# Reading the interface of a 64-residue minibinder against a DUF3768 domain

The target is a DUF3768 domain-containing protein from Brucellaceae, and the sequence below may be one domain of it. No binding experiment stands behind this thread: the structures come from a computer, and so does every statement about how an edit affects binding.

Target sequence: MSHDYATAVQIAALNDRFRQRLQIPVFGDDGLRGYHVMTQGFANLPPVMQIEICALIRAQADFNIDNDPYGEHDFGAIRHKAALVFWKIECYSDETCRYDTSTPHDPEKCFRVMTVMLADEW

The site combines three kinds of surface. One is a loop rich in acidic residues, running from D66 to D74, with Y70 in its midst. Next to it are strands that offer F75, A77, L84 and F86, along with the charged residues R79, K88 and E90. The last is the C-terminal end, where D120 and W122 sit. M1 and D100 lie at the margins.

Starting binder: MEMKARKIEENLRFFVFKENGKEARALVYIKDGKIKDIDMKDNYDDFTFDEIDRYKEEIKKYLQ

Predicted starting complex, target first:
């Protein structure tokens, strides 16, 4: 799905907010629907490494044309010690996660699933 | 077919292909400015040899 620049900026802002909720309790309704998932490989890392990597993911701000050519902030990679970790945010039309949404810039029409995984697990 | 290409590190690229309800993924290792290896992460039960060859050709064309 191709989006114009203004729409891509809106998507990126929503994806940033959702990513920044990773492992962080949210009080009240912030208008974002979805959940965060960790794969078995990521979950098998030492717990301190999991905490450190999630903090790096939440703080990630190095998006550019090479690593994020679509401008949506929906994918990233973290190299931490020996681990290479990918994360992604997928936008679905509802909580069944059967269909991608055509309107990811409208949080009422988007259910987000963020997956944190080892690069080899994708 | 939708292809997304991303630079992970100077010598590592990641490709995702979405087609016919299926998703194929590749890690591409680069050495001395040339493709050293294309690690297609899919098993051939999910994709035909022709599909995999086509994705590899798209990767080579993109990185050319």
């Amino acid at each position: 799905m191709s989006h114009d620049y203004a729409t891509a900026v809106q998507i990126a802002a929503l994806n940033d907010r959702f990513r920044q909720r990773l492992q962080i309790p949210v009080f009240g309704d912030d208008g974002l629907r979805g959940y965060h998932v960790m794969t078995q490989g990521f979950a098998n890392l030492p717990p301190v490494m999991q905490i450190e990597i999630c903090a790096l993911i939440r703080a990630q701000a190095d998006f550019n044309i090479d690593n994020d050519p679509y401008g949506e902030h929906d994918f990233g990679a973290i190299r931490h010690k020996a681990a290479l970790v990918f994360w992604k945010i997928e936008c679905y039309s509802d909580e069944t996660c059967r269909y991608d949404t055509s309107t990811p810039h409208d949080p009422e029409k988007c259910f987000r699933v963020m997956t944190v995984m080892l690069a080899d697990e994708w | 077919m939708e292809m997304k290409a991303r630079k992970i590190e100077e010598n590592l690229r990641f490709f995702v292909f979405k087609e016919n309800g299926k998703e194929a993924r590749a890690l591409v290792y680069i050495k001395d400015g040339k493709i050293k290896d294309i690690d297609m992460k899919d098993n051939y039960d999910d994709f035909t040899f022709d599909e995999i060859d086509r994705y590899k050709e798209e990767i080579k064309k993109y990185l050319q």

The binder meets this site mostly through three strands. Strand 1 (K4 to E9) runs past the acidic loop and onto the hydrophobic patch. Strand 2 (L12 to K18) and strand 3 (E23 to I30) cover F86 and W122, and K41 reaches in from a loop. Each trial below is compared with the parent, meaning the best design so far. A substitution is carried forward only if it is predicted to improve on that parent.

## 1. R25→Y

R25 is on the binder's strand 3. In the parent its side chain hydrogen-bonds to the backbone of the target's W122 and also packs against that residue. This trial puts a tyrosine there.

The R25→Y variant is predicted to bind the target less tightly than the parent, so the parent is unchanged. Y25 still packs on W122, but the hydrogen bond to its backbone is gone. A likely reading is that aromatic contact alone does not make up for the lost polar contact.

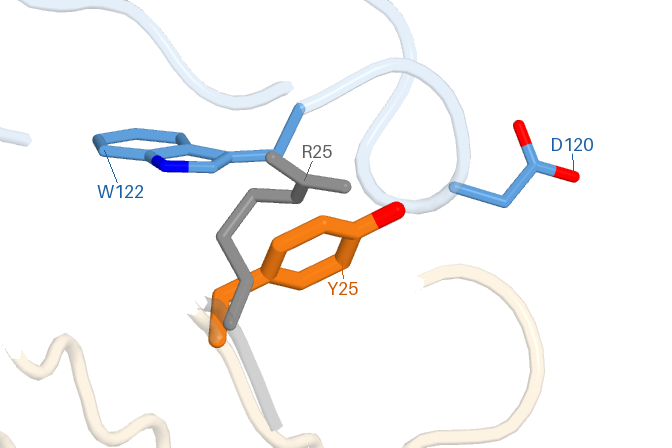
Close-up of R25→Y, with the old side chain in gray, the new one in orange and the target's D120 and W122 in blue. Dashes in these pictures mark polar contacts in a single prediction; a bond that most other predictions lack is treated as absent in the text.

## 2. I30→V

I30 is further along strand 3 and has no steady contact with the target. The substitution trims it to valine, a slightly smaller hydrophobic residue.

Set against the parent, I30→V is predicted to match it, and the parent stays. V30 has no steady target contact either. Elsewhere, the binder's E2 picks up a hydrogen bond to the backbone of the target's M1, with no visible benefit. A mild change at a residue that does not touch the target would be expected to matter little.

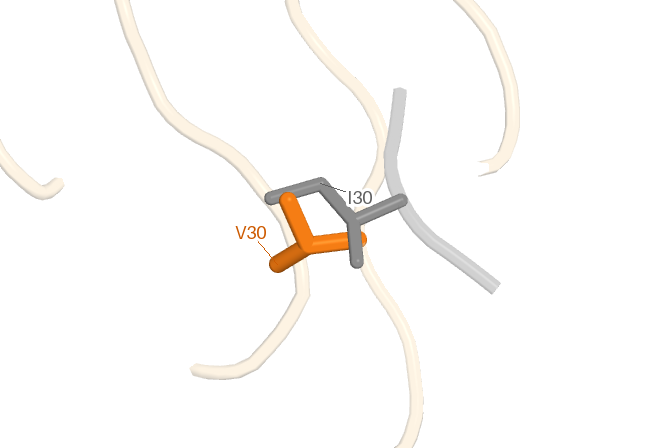
Close-up of I30→V, where no target residue is close enough to be drawn.

## 3. L12→Q

L12 is on strand 2, at the edge of the interface, and makes only slight contact with the target's L84. Here it becomes glutamine, similar in length but polar.

The sequence containing L12→Q is predicted to bind the target more loosely, and the parent is kept. Q12 touches L84 as lightly as before. The differences are elsewhere: E2 bonds to the backbone of M1 and K18 forms a salt bridge with D100, while R6 loses its bond to the backbone of N67, R25 loses its bond to that of W122, and L27 no longer packs on F86. The loss may reflect a polar group beside a hydrophobic leucine, though the contacts at position 12 do not show it directly.

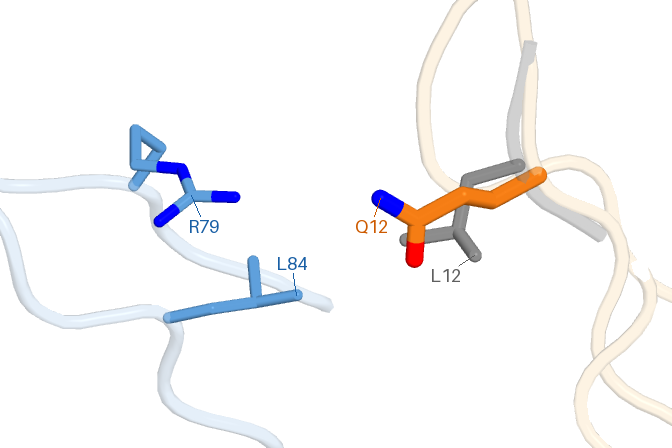
Close-up of L12→Q, with the target's R79 and L84.

## 4. E9→R

E9 closes the interface stretch of strand 1, where it forms a salt bridge with the target's R79. The substitution reverses its charge.

Following E9→R, binding to the target is predicted to be reduced, and the parent stands. The model also places the binder differently, so contacts cannot be compared one for one. In the new pose R9 pairs with D74 and packs on F75. The simplest inference is that an arginine facing R79 would be repelled, which disfavors the original arrangement.

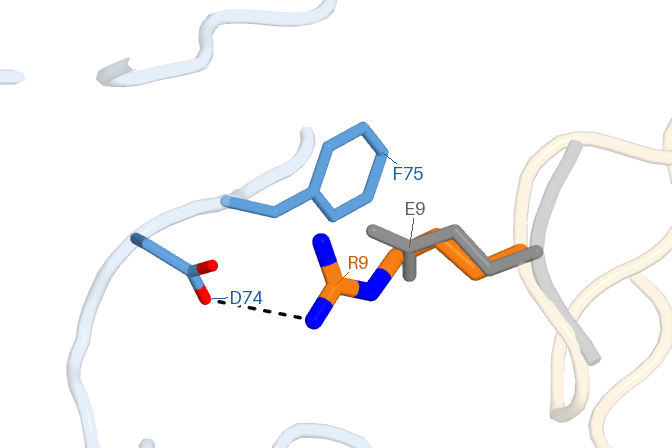
Close-up of E9→R, the old binder laid onto the new pose, with the target's D74 and F75.

## 5. K4→E

K4 is near the start of strand 1 and packs on the target's Y70, within the acidic loop. This trial swaps its positive charge for a negative one.

The K4→E variant is predicted to bind the target far less tightly than the parent, which is retained. E4 only grazes Y70. With D68 and D74 in the same region of the target, repulsion between like charges is a probable cause.

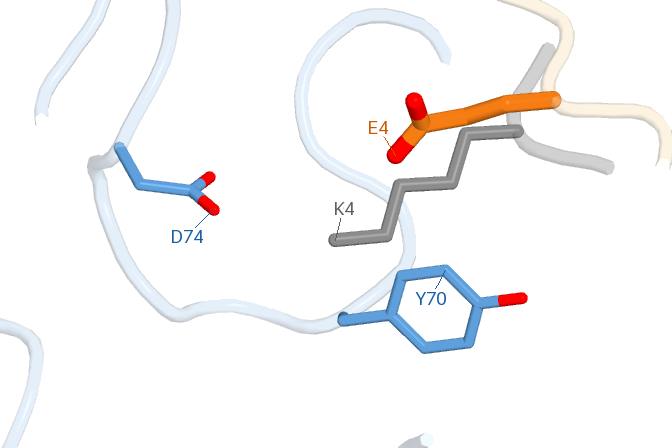
Close-up of K4→E, with the target's Y70 and D74.

## 6. R25→E

Position 25 comes up again, with R25 still bonding to the backbone of W122 and packing on its side chain. Now the replacement is glutamate.

Against the parent, R25→E is predicted to underperform by a wide margin, so R25 remains. E25 gains a salt bridge with the target's K88 and keeps its packing on W122. L27 and K41 also make new contacts with W122, but F14 no longer packs on F86, and E23 loses its hydrogen bond to W122. The new ion pair evidently does not compensate in the model, perhaps because the arginine's own polar contact with W122 is missing.

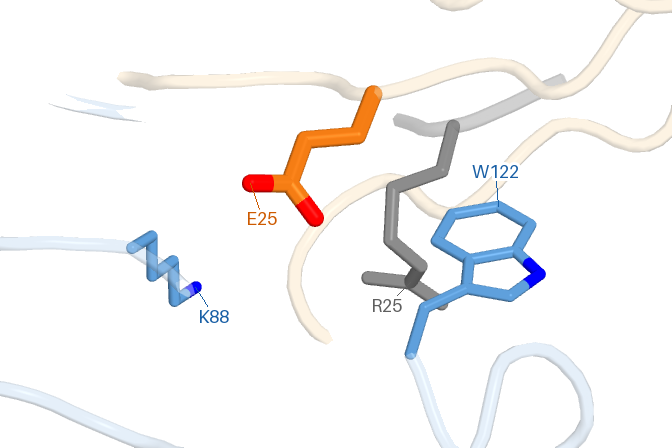
Close-up of R25→E, with the target's K88 and W122.

## 7. K4→A

K4, which packs on Y70 in the parent, is cut back to alanine. That removes both the charge and most of the side chain.

The sequence containing K4→A is predicted to bind the target with unchanged tightness, and the parent keeps its lysine. A4 has only slight contact with Y70, while the neighboring R6 now packs on P69. Taken with the glutamate result, this suggests that a negative charge does more harm here than the loss of the lysine's packing.

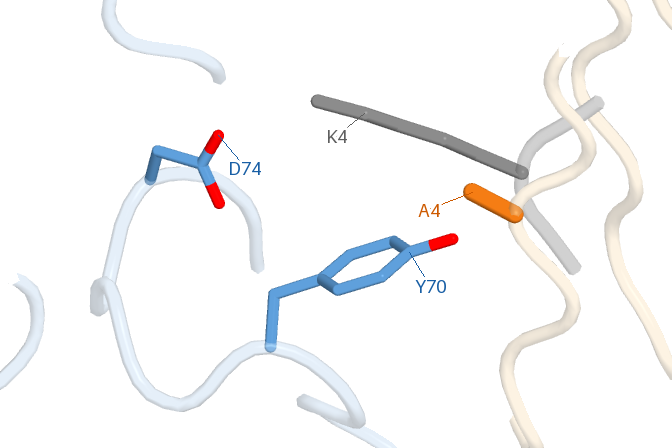
Close-up of K4→A, with the target's Y70 and D74.

## 8. R6→Y

R6 sits mid-strand 1 and has the densest set of contacts in the binder. It forms salt bridges with the target's D68 and D74, hydrogen-bonds to the backbone of N67, and packs on Y70 and F75. Tyrosine replaces it here.

Following R6→Y, binding to the target is predicted to be greatly reduced, and the parent does not change. Y6 packs on P69 and F75, but both salt bridges and the bond to N67 are gone. An uncharged ring cannot pair with two aspartates, which probably accounts for much of the loss.

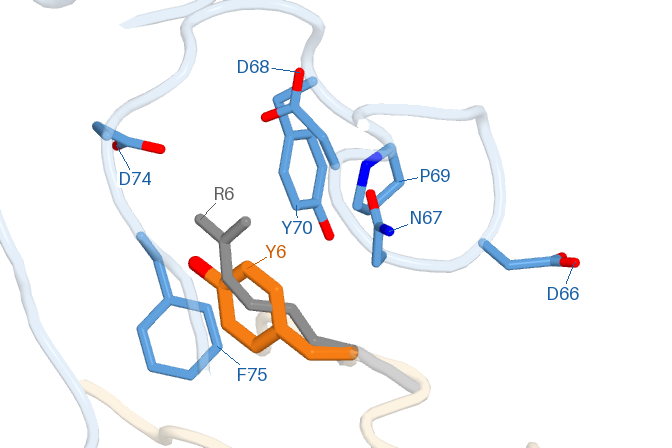
Close-up of R6→Y, with the target's D66, N67, D68, P69, Y70, D74 and F75.

## 9. R6→Q

The same arginine, with the same contacts to D68, D74, N67, Y70 and F75, is now exchanged for glutamine. This residue is polar but neutral, and shorter.

The R6→Q variant is predicted to bind the target far less tightly than the parent, so R6 stays. The model does not settle on a trustworthy placement for this binder, which leaves no new contacts to interpret. The result is consistent with a need for positive charge at this position, since polarity without charge does not rescue it.

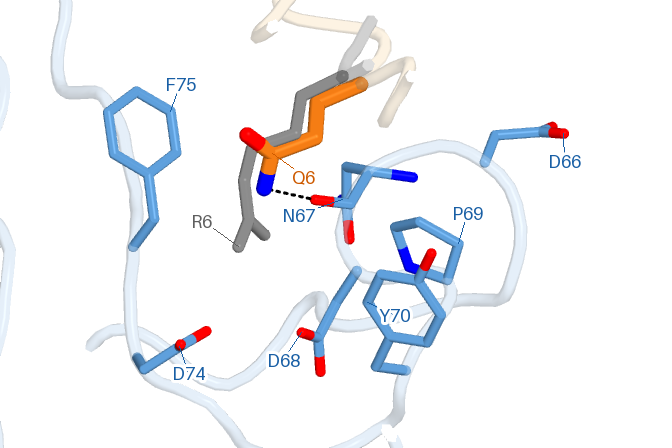
Close-up of R6→Q, with the target's D66, N67, D68, P69, Y70, D74 and F75.

## 10. E9→W

E9, the salt-bridge partner of the target's R79, is replaced by tryptophan, which is large, aromatic and uncharged.

Compared with the parent, E9→W is predicted to underperform heavily, and E9 is kept. Again the model gives no reliable placement, so the details cannot be read. Losing the negative charge opposite R79 is a plausible contributor, and the bulk of the new ring may be another.

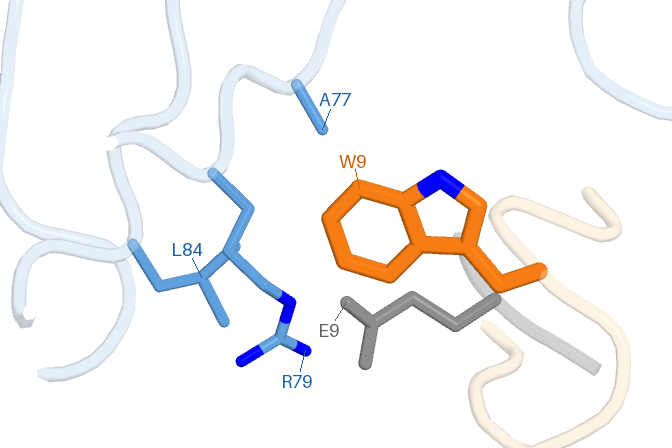
Close-up of E9→W, with the target's A77, R79 and L84.

## 11. I8→A

I8 is on strand 1, over the hydrophobic patch, where it packs on the target's F75, A77, L84 and F86. The substitution shrinks it to alanine.

The sequence containing I8→A is predicted to bind the target much more loosely, and the parent is unchanged. A8 packs only on F86. E9 now packs on L84, E2 bonds to the backbone of M1, and K18 pairs with D100, but R6 loses its bond to N67, and both E23 and R25 lose theirs to W122. The likeliest reason is lost hydrophobic contact, since alanine is too small to cover the patch.

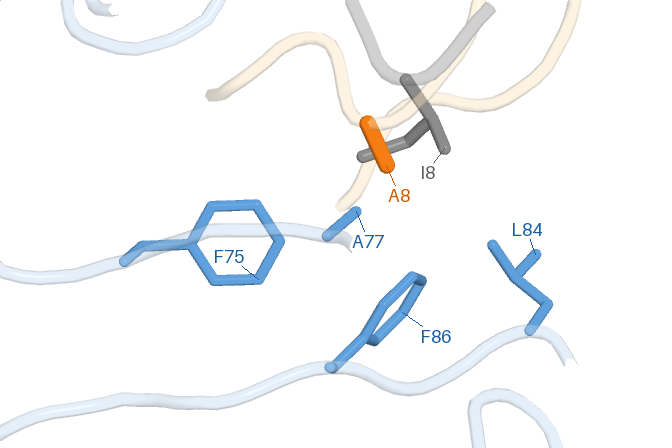
Close-up of I8→A, with the target's F75, A77, L84 and F86.

## 12. K4→Q

K4, still packing on Y70, becomes glutamine, which keeps some length and polarity but drops the charge.

Following K4→Q, binding to the target is predicted to be essentially unaltered, so the parent keeps K4. Q4 packs on Y70 much as the lysine does. Neutral replacements, small or longer, seem to be tolerated here, which fits the idea that the glutamate fails because of its charge.

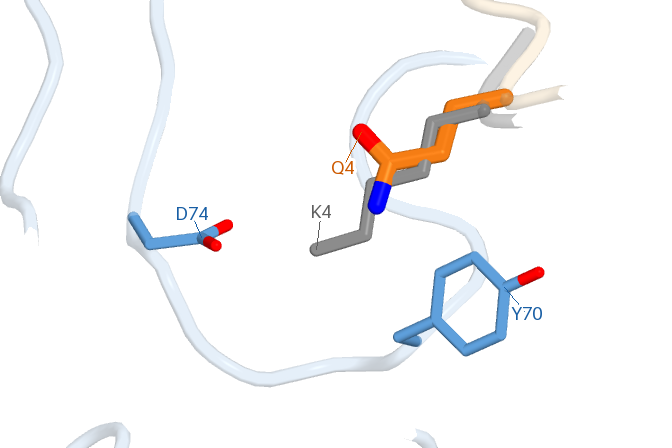
Close-up of K4→Q, with the target's Y70 and D74.

## 13. F14→V

F14 is on strand 2 and packs on three aromatic residues of the target: F75, F86 and W122. Valine, much smaller, takes its place.

The F14→V variant is predicted to bind the target more tightly than the parent. It becomes the new parent, and V14 is carried forward. V14 still packs on all three aromatics. K18 now pairs with D100, and K41 hydrogen-bonds to the backbone of D120 and packs on W122. In exchange, I8 loses its contacts with A77 and F86, and E23 its bond to W122. The smaller side chain may simply fit better between the two surfaces.

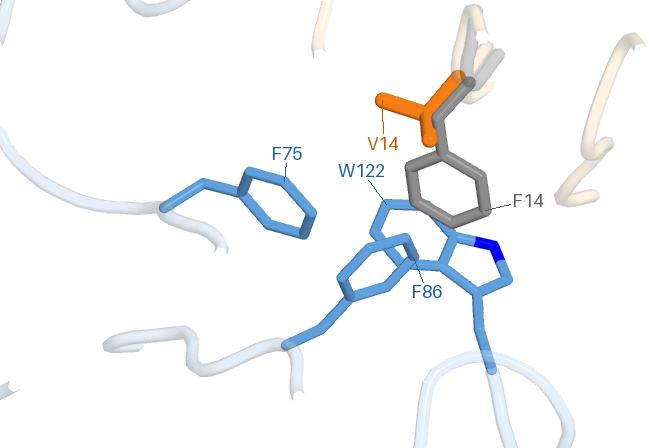
Close-up of F14→V, with the target's F75, F86 and W122.

## 14. L12→K

In the V14 parent, L12 makes light contact with the target's L84 and F86. This trial installs a lysine, which is long and positively charged.

Set against the new parent, L12→K is predicted to match it, and L12 is kept. K12 packs on L84 but lies close to R79, a like charge. I8 regains contact with A77, while R6 loses its bond to the backbone of N67. Better packing and mild repulsion may roughly cancel.

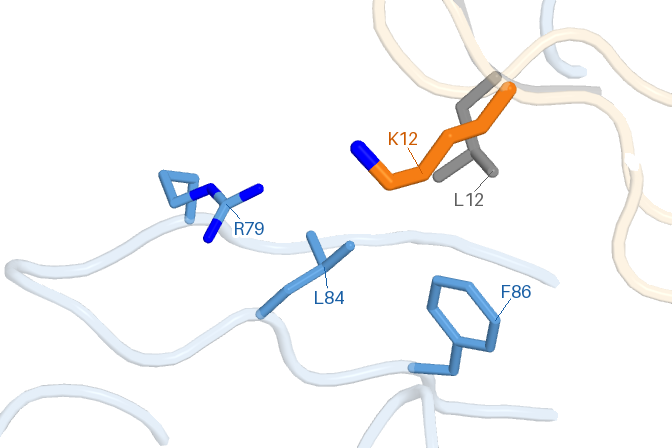
Close-up of L12→K, with the target's R79, L84 and F86.

## 15. V16→A

V16 is on strand 2, two residues along from V14, and packs on the target's W122. Here it is reduced to alanine.

The sequence containing V16→A is predicted to bind the target more tightly, so A16 joins V14 in the parent. A16 itself scarcely contacts W122. The gains are on strand 1, where K4 forms a salt bridge with D74, R6 packs on Y70 and I8 packs on A77. One inference is that less bulk at position 16 lets the first strand settle closer to the target.

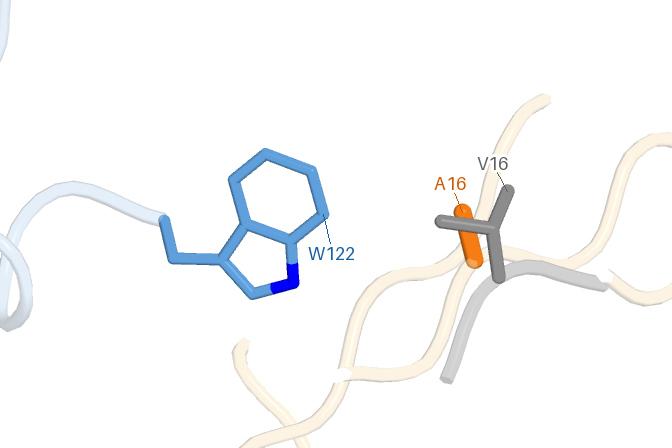
Close-up of V16→A, with the target's W122.

## 16. F15→M

F15 lies between the two changed positions on strand 2. Its backbone, not its side chain, hydrogen-bonds to the target's W122. Methionine replaces the phenylalanine.

Following F15→M, binding to the target is predicted to be about the same, and the parent keeps F15. M15 retains the backbone bond. E23 gains a salt bridge with K88, and R6 loses its bond to the backbone of N67. Since the contact here comes from the backbone, exchanging one hydrophobic side chain for another would be expected to have little effect.

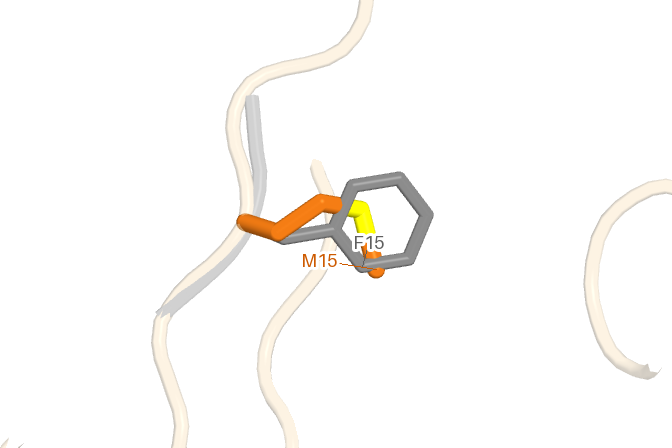
Close-up of F15→M, where no target residue is close enough to be drawn.

## 17. V14→L

V14, now part of the parent, packs on F75, F86 and W122. The substitution replaces it with leucine, also hydrophobic but larger.

The V14→L variant is predicted to bind the target far less tightly than the parent, so V14 remains. L14 packs on the same three aromatics, so its own contacts do not explain the drop. The losses are on strand 1: R6 no longer packs on N67 or Y70, nor I8 on A77. Extra size at position 14 may be disturbing that neighboring strand.

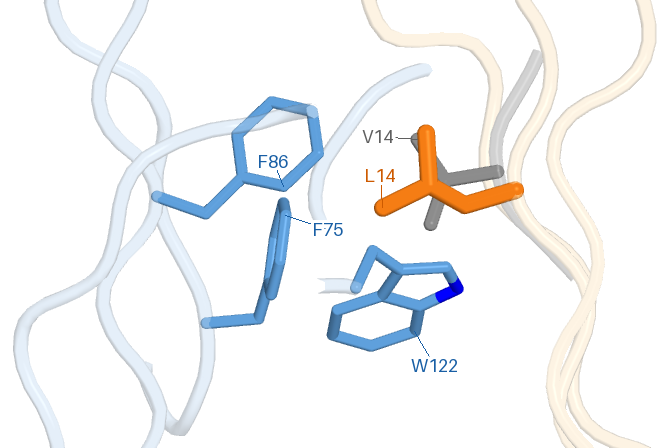
Close-up of V14→L, with the target's F75, F86 and W122.

## 18. A16→F

A16 makes only light contact with W122. This trial gives the position a large aromatic side chain.

Against the parent, A16→F is predicted to underperform, and A16 is retained. F16 packs on F75 and W122, and I8 gains contact with F86. However, K4 loses its salt bridge with D74, R6 its packing on Y70, and F15 its backbone bond to W122. More local contact comes with less elsewhere, which again points to bulk as the problem.

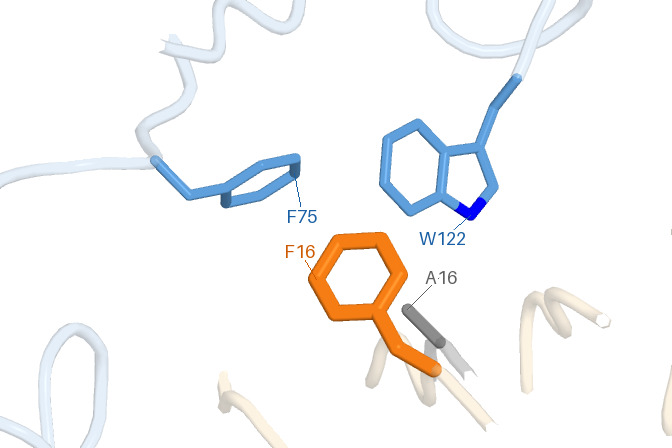
Close-up of A16→F, with the target's F75 and W122.

## 19. R25→V

In the current parent, R25 packs on W122 and lies near K88, a like charge. Its earlier side-chain bond to the backbone of W122 is not present. Valine removes the charge and much of the length.

The sequence containing R25→V is predicted to bind the target much more loosely, and the parent stands. V25 still packs on W122, but R6 loses Y70, I8 loses A77, and F15 loses its backbone bond to W122. Relief from K88 does not help. The shorter side chain may cover W122 less well, but the contacts leave the size of the drop partly unexplained.

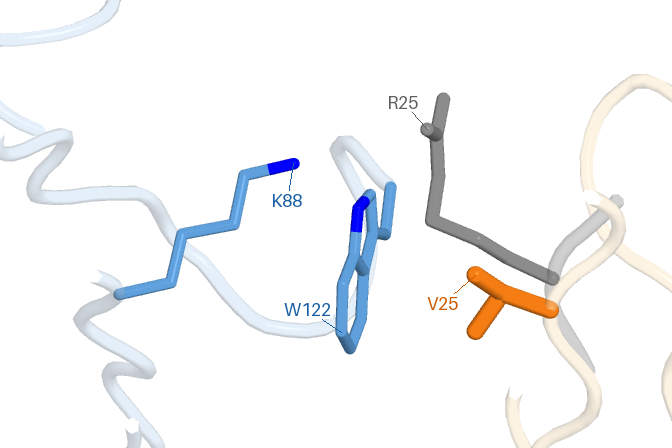
Close-up of R25→V, with the target's K88 and W122.

## The best design, and what this target wants

The best design carries F14→V/V16→A and is predicted to bind far more tightly than the starting binder.

Final binder: MEMKARKIEENLRVFAFKENGKEARALVYIKDGKIKDIDMKDNYDDFTFDEIDRYKEEIKKYLQ

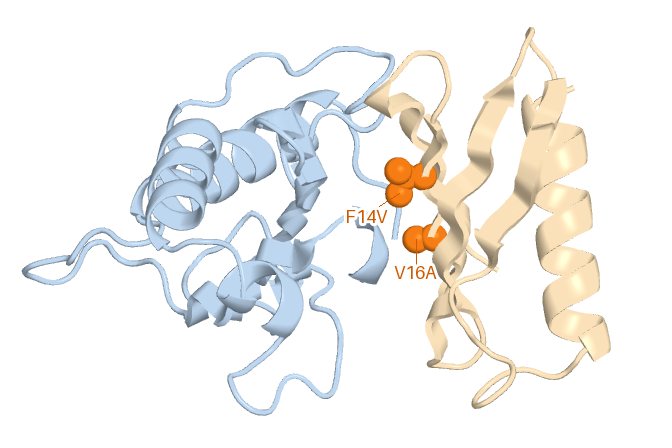
The whole final complex, with the target in pale blue, the binder in pale orange and the side chains that differ from the start as orange spheres.

The predictions favor a binder whose first strand matches the target's charges. Position 6 wants arginine: it faces D68 and D74, and neither tyrosine nor glutamine is predicted to replace it. Position 9 wants an acid opposite R79, as both arginine and tryptophan are predicted to weaken binding. Position 4 is more forgiving. Lysine, alanine and glutamine come out about equal in the starting background, but glutamate should be avoided near so many aspartates. Lysine's salt bridge with D74 appears only in the later background, where no alternative was tried.

Between those charges, position 8 needs a hydrophobic side chain large enough to cover F75 and A77; alanine is predicted to be too small.

On the second strand, restraint is favored. Valine at 14 is predicted to beat both phenylalanine and leucine, even though all three pack on F75, F86 and W122. At 16, alanine is predicted to beat valine and phenylalanine, despite touching W122 least. Counting contacts at the substituted residue would mislead here; it pays to check what happens to the neighboring strand. At 15, where the contact with W122 is made by the backbone, phenylalanine and methionine are predicted to be equivalent. Position 12 tolerates lysine but not glutamine in these models, although the two were tried in different backgrounds, so that comparison is loose.

On the third strand, arginine at 25 is predicted to be better than tyrosine, glutamate or valine. All four pack on W122, so that contact is not enough by itself, and the reason for arginine's advantage remains partly open. Position 30, away from the target, accepts either isoleucine or valine.

In short, the predictions favor positive charge toward the acidic loop, negative charge toward R79, a well-filled hydrophobic contact at position 8, and small side chains at 14 and 16. They disfavor reversed charges on the first strand and added bulk on the second.